Biochemist: This site on an Actinomycetes ATPase mixes greasy helix and loop surfaces with arginines and backbone polar groups. How does a nanobody cover the first without leaving the second short of partners?

The target: MTGYTVVRDYPYPIDEVWAVLTEPEQVARWTTTGRGGRPEGFAAVPGTRFRFVGKPTMGWAGVVYCEVLAVDAPRSLRYTWRGDEETDDVTEVTYLLESTLTGTRFTWSHAGFRGLGGFAMSRLLGGVRRRMLTEGVPPVLEDYHRARTSRS

The starting nanobody: EVQLVESGGGVVQPGGSLRLSCAASGFTVSDHNLSWVRQAPGKGPEWVSSIYAELGMTLYADSVKGRFTISRDNSKNTLYLQMNSLRPEDTALYYCARDGVDFLGIYVDVSSQGTLVTVSS

This is the structural model for those sequences.
Amino acid sequence: MTGYTVVRDYPYPIDEVWAVLTEPEQVARWTTTGRGGRPEGFAAVPGTRFRFVGKPTMGWAGVVYCEVLAVDAPRSLRYTWRGDEETDDVTEVTYLLESTLTGTRFTWSHAGFRGLGGFAMSRLLGGVRRRMLTEGVPPVLEDYHRARTSRS
Amino acid sequence: EVQLVESGGGVVQPGGSLRLSCAASGFTVSDHNLSWVRQAPGKGPEWVSSIYAELGMTLYADSVKGRFTISRDNSKNTLYLQMNSLRPEDTALYYCARDGVDFLGIYVDVSSQGTLVTVSS
Repeated sequence: MTGYTVVRDYPYPIDEVWAVLTEPEQVARWTTTGRGGRPEGFAAVPGTRFRFVGKPTMGWAGVVYCEVLAVDAPRSLRYTWRGDEETDDVTEVTYLLESTLTGTRFTWSHAGFRGLGGFAMSRLLGGVRRRMLTEGVPPVLEDYHRARTSRS
Repeated sequence: EVQLVESGGGVVQPGGSLRLSCAASGFTVSDHNLSWVRQAPGKGPEWVSSIYAELGMTLYADSVKGRFTISRDNSKNTLYLQMNSLRPEDTALYYCARDGVDFLGIYVDVSSQGTLVTVSS
């Protein structure tokens, strides 16, 4: 099955990484960096239908339609990804979090791309995703951690 | 300073052919993903074809496969769309675009003004 995977080690406890990746107000902060996409209706609850909304472009409304398939907090989340609401061309995103000695290992997997178009998309998205998870997520984690330690 | 200027539109009978050209300035066509998009009267934009910088891979909408060919000429810094076996439903304004890729997918970074292709008897 065609797809891509990005692995990052974040120096924060698994509960903090999970919160940043799954709380709607935190998710909005790292998915909207650059041209990004704002989550609408997101909740880490099986059966939840939600969307990422970006700017429309020629030939595309700029919306990704998603449905949460499975959650095992704070370790995993799986949801569908559709570029058009009624398309049969569905891919799946999986989050996997694992505690490490120095923090949390996060694995983003995106699979189910089909055909030449799917192959091309997976290669392009893989590069963008690596950049987002390397550059976009860490500032949100840092702010989240600081807010928790400052309250104590 | 980055521009795309298209030409080659016109009126043609069903079954005829046209070649659209899209001259780029301010960037090198072979370094970017490029697309043709069309908009029929009263309808939204429809993706037609793309050529990717990496591997030079080409992709086509099902409605044009086998009839249209996207290509580029690096010496002229120009993108082309060869349209054969034209049908009345191909009537549209045709745009060329430089594509970006972001969190959600592909987006149009820069586009041309559009050239009208009319397919009628």

Structural biologist: Every structure and binding change here is computed rather than measured. Numbering is sequential along each chain, not by antibody convention.

Biochemist: The binder's Phe103, in CDR3, sits among target Thr31, Phe52, Trp81, Arg129 and Met132, with a backbone hydrogen bond to Arg129. Would you expect F103L to destabilise the complex?

Structural biologist: Yes, likely severely. No reliable binding pose emerges. Leucine may be too short and branched for this pocket.

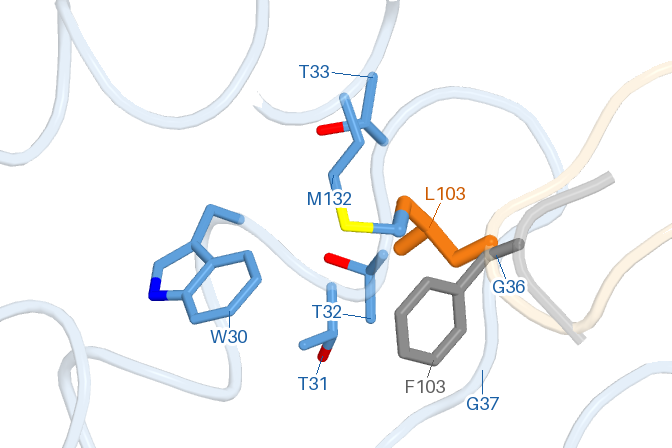
F103L near target Thr31, Gly37 and Met132, with the old side chain gray, the new one orange and target residues blue. Each close-up shows one of several predicted models, with close polar atoms joined by dashes; the discussion ignores those that don't recur across predictions.

Biochemist: The binder's Val101 rests on Leu124 and Val128 of a target helix. Is V101M a gain-of-affinity mutation?

Structural biologist: No, predicted affinity falls sharply. The binder's placement becomes uncertain, perhaps because the longer methionine lacks room against the helix.

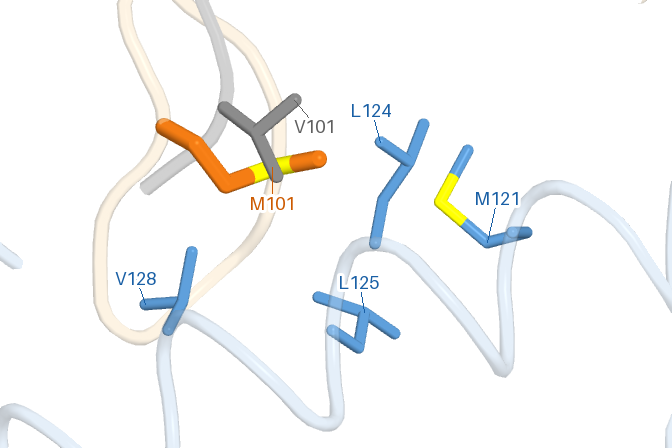
V101M beside target Met121, Leu124, Leu125 and Val128.

Biochemist: Met57, in CDR2, touches target Leu116, Phe119 and Ala120. Is binding increased, decreased or unchanged by M57L?

Structural biologist: Greatly increased in the prediction, making this the baseline. Leu57 keeps Leu116 and Phe119. The binder's Leu55 gains target Ala120, Arg123 and Leu124, while its Glu54 loses a salt bridge to Arg123. The less flexible leucine may seat the loop better.

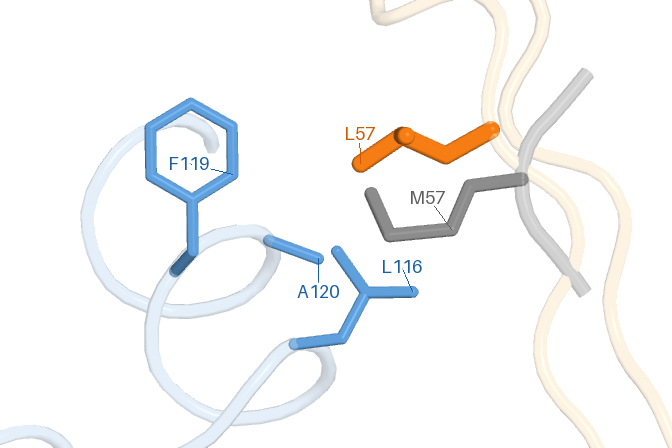
M57L beside target Leu116, Phe119 and Ala120.

Biochemist: The binder's nearby Leu59 covers target Leu116 and Gly117. Does L59Q compromise binding relative to the baseline?

Structural biologist: Yes, modelled binding suffers badly, with no dependable pose. An amide is probably a poor cover for this nonpolar patch.

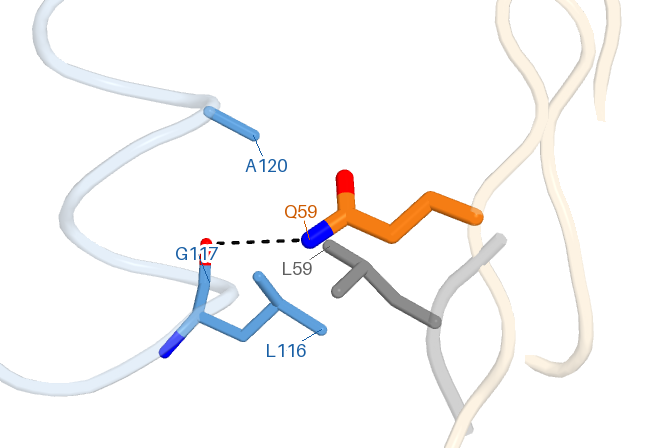
L59Q beside target Leu116, Gly117 and Ala120.

Biochemist: Ile106, in CDR3, meets target Met121 and Leu124. Does I106P weaken binding?

Structural biologist: No, it is predicted to strengthen it, and joins the baseline. Pro106 keeps only Met121, but the binder's Trp47 gains packing and a backbone hydrogen bond with target Met58, and the Glu54 salt bridge returns. Binder Pro45 and Leu55 give up some contacts. Proline may stiffen the loop in a suitable shape.

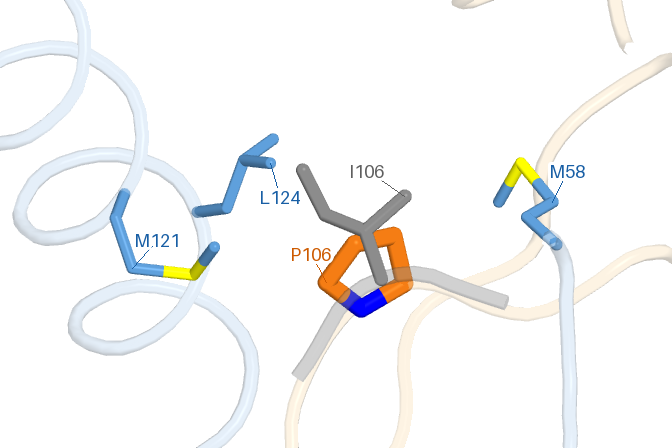
I106P near target Met58, Met121 and Leu124.

Biochemist: The binder's Tyr52 lies on target Ala120 and Leu124, and its Pro106 on Met121. Would you expect Y52F with P106L to destabilise the complex?

Structural biologist: Yes, likely by a lot. Phe52 keeps both partners, while Leu106 only grazes the target. Losing proline's constraint could be responsible, but so could losing the tyrosine hydroxyl.

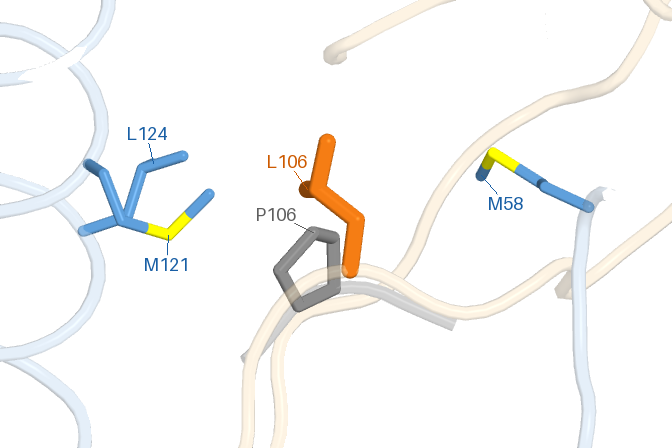
P106L near target Met58, Met121 and Leu124.

Biochemist: The binder's Val101 touches target Leu124 and Val128, and its Asp102 touches Arg35. Does V101I with D102L gain affinity?

Structural biologist: No, expected affinity drops steeply, and the pose is unresolved. Extra bulk at the helix or lost charge beside the arginine might explain it.

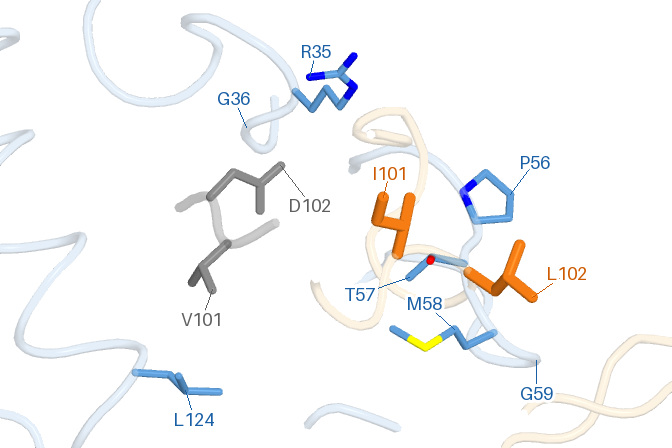
V101I and D102L laid onto the baseline pose, near target Arg35, Thr57 and Leu124.

Biochemist: The binder's Phe103 fills its pocket, and its Tyr107 leans on target Arg35 and Thr57. How would you classify binding after F103A with Y107M?

Structural biologist: Greatly decreased, as computed, with no trustworthy pose. Removing both rings probably strips away packing, though their shares cannot be separated.

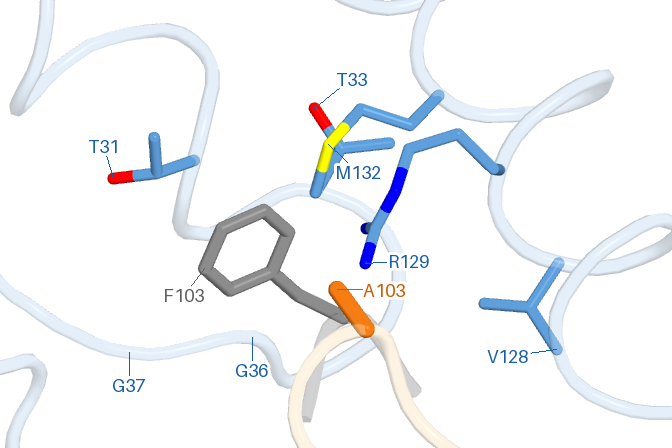
F103A near target Thr31, Arg129 and Met132.

Biochemist: The binder's Asp99 contacts target Met58. Does D99S, paired with the pocket mutation F103L, compromise binding?

Structural biologist: Yes, heavily, in a prediction that yields no clear pose. F103L is already damaging alone, so this says little about serine.

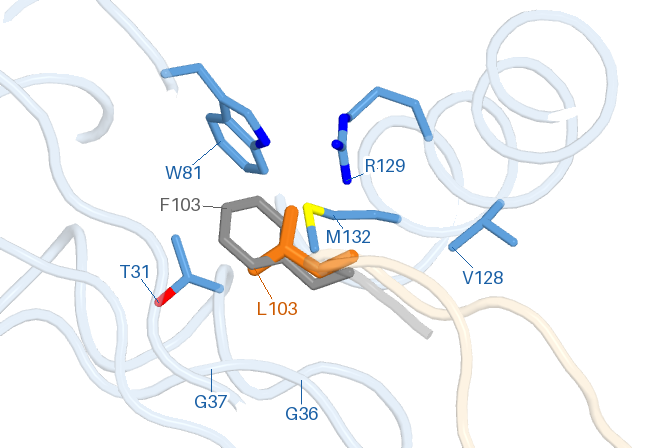
F103L near target Thr31, Trp81, Arg129 and Met132.

Biochemist: Does F103M, replacing the binder's ring against target Phe52 and Trp81, weaken binding?

Structural biologist: No, predicted binding looks about the same, so the baseline stays. Met103 retains target Thr31, Phe52, Trp81 and Met132, plus the backbone bond to Arg129. An unbranched chain may reach where leucine cannot.

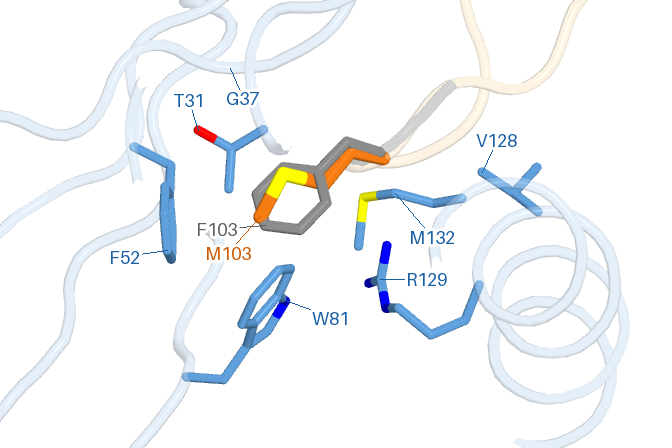
F103M among target Thr31, Phe52, Trp81 and Met132.

Biochemist: The binder's Leu59 covers target Leu116 and Gly117, while its Asp102 meets Arg35. Would you expect L59R with D102A to destabilise the complex?

Structural biologist: Yes, likely drastically, leaving no convincing arrangement. This variant puts charge on a greasy patch and removes it beside an arginine, and either could hurt.

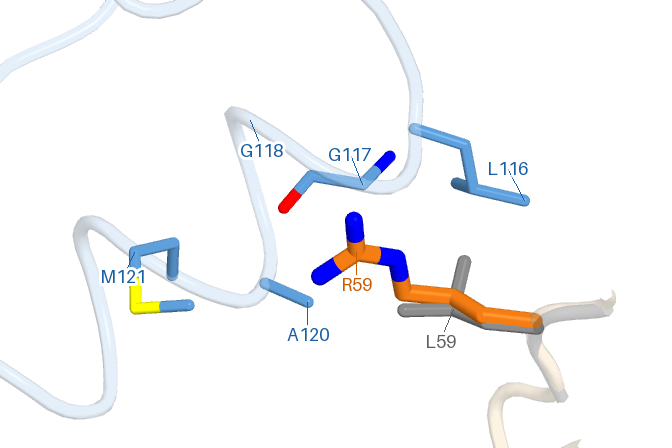
L59R laid onto the baseline pose, near target Leu116, Gly117 and Ala120.

Biochemist: In the baseline, the binder's Leu57 touches target Leu116 and Ala120, and Phe103 still occupies the pocket. Does L57I with F103Q gain affinity?

Structural biologist: Yes, predicted affinity improves, and both are carried forward. Ile57 contacts target Leu116 and Phe119. Gln103 hydrogen-bonds to the backbone of target Thr31 and Gly37 and to Arg129, keeping the earlier backbone bond and Met132 contact. Its amide plausibly satisfies polar groups that a ring only covers, but neither mutation can be credited alone.

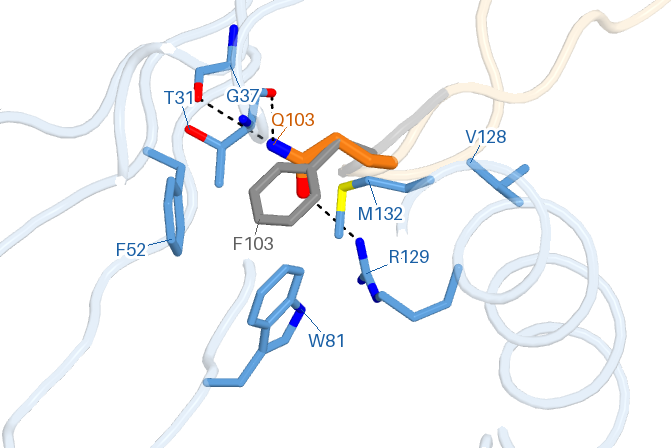
F103Q among target Thr31, Gly37, Arg129 and Met132.

Biochemist: The binder's Tyr107 lies against target loop residues Arg35 and Thr57. Is binding increased, decreased or unchanged by Y107N?

Structural biologist: Strongly decreased in the prediction, with no settled pose. Asparagine is probably too small to replace the ring's broad surface.

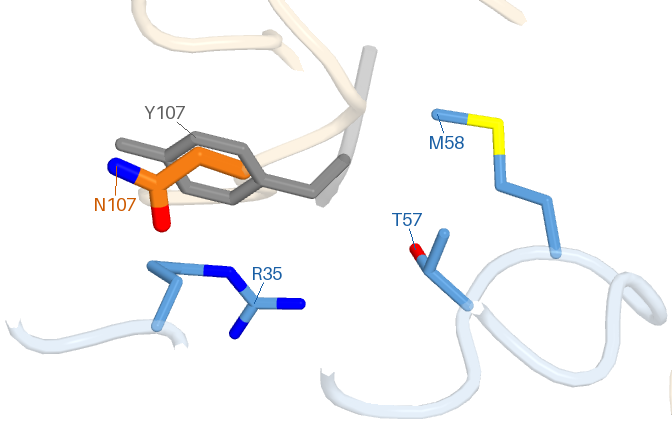
Y107N laid onto the baseline pose, near target Arg35, Thr57 and Met58.

Biochemist: The binder's Gln103 bonds to target Thr31, Gly37 and Arg129. Does Q103W compromise binding relative to the baseline?

Structural biologist: Yes, computed binding is far worse. Trp103 packs widely, including on target Phe52 and Trp81, and still bonds to Thr31, but loses glutamine's side-chain bonds to Gly37 and Arg129. The binder's Asp102 also loses a salt bridge to target Arg35, and its Leu104 loses Trp60. The bulky ring may displace its neighbours.

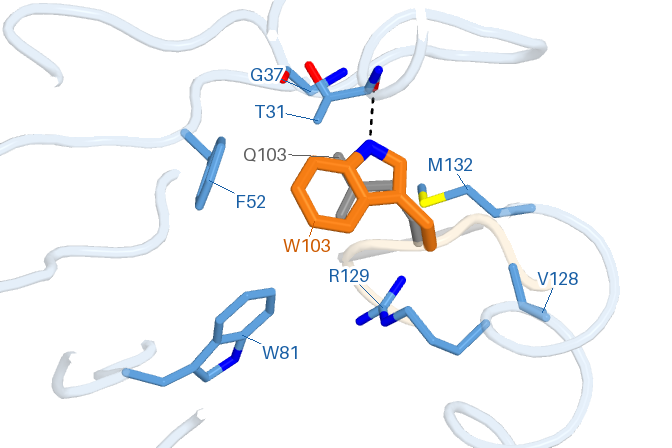
Q103W among target Thr31, Gly37, Phe52, Trp81 and Arg129.

Biochemist: The binder's Leu104 nestles among target Gly37, Phe52, Trp60, Val64 and Trp81. Does L104I weaken binding?

Structural biologist: No, modelled binding looks essentially unaffected, and leucine stays. Ile104 keeps all but Trp81, although the salt bridge to target Arg35 goes. This hydrophobic hollow seems to accept either isomer.

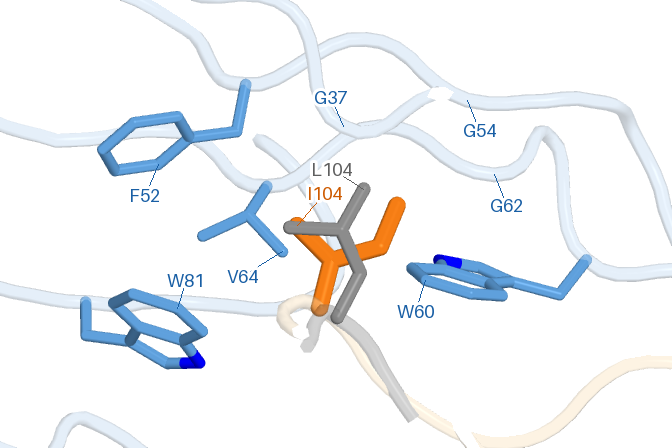
L104I among target Phe52, Trp60, Val64 and Trp81.

Biochemist: The binder's Thr58 only brushes target Leu116. Would you expect T58L to destabilise the complex?

Structural biologist: No, stability likely stays about the same, and the baseline stands. Leu58 is equally peripheral. Both salt bridges disappear while binder Leu55 and Ile57 gain helix contacts, changes that may offset each other.

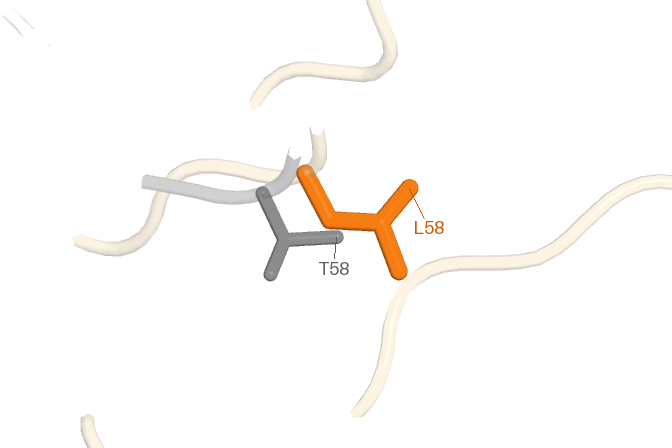
T58L, with no target residue close enough to be drawn.

Biochemist: Which variant is best overall?

Structural biologist: The one carrying M57I, F103Q and I106P, predicted to bind far better than the start.

Its sequence: EVQLVESGGGVVQPGGSLRLSCAASGFTVSDHNLSWVRQAPGKGPEWVSSIYAELGITLYADSVKGRFTISRDNSKNTLYLQMNSLRPEDTALYYCARDGVDQLGPYVDVSSQGTLVTVSS

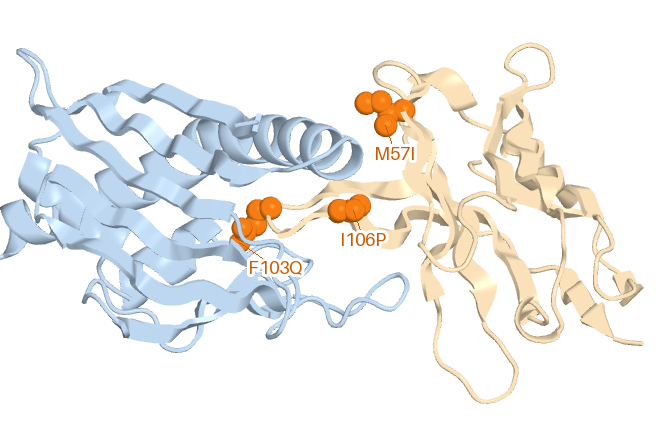
The final complex, with the target pale blue, the binder pale orange and side chains that differ from the start as orange spheres.

Biochemist: So what does this target want from a binder?

Structural biologist: Along the target helix from Leu116 to Val128, the predictions favor a nonpolar binder face: leucine or isoleucine at 57, Leu59, a compact Val101 and the ring of Tyr52. Target Met58 is held by binder Ser35, Val37, Trp47 and Val108, an arrangement Pro106 may support.

In CDR3, they favor a slender side chain with reach at 103, with hydrogen-bonding glutamine in the best variant, plus leucine or isoleucine at 104 and tyrosine at 107. Binder Glu54 and Asp102 pair with target Arg123 and Arg35, though those bridges can lapse at little predicted cost.

The predictions argue against leucine or tryptophan at 103, methionine at 101, a polar residue at 59 and a small one at 107.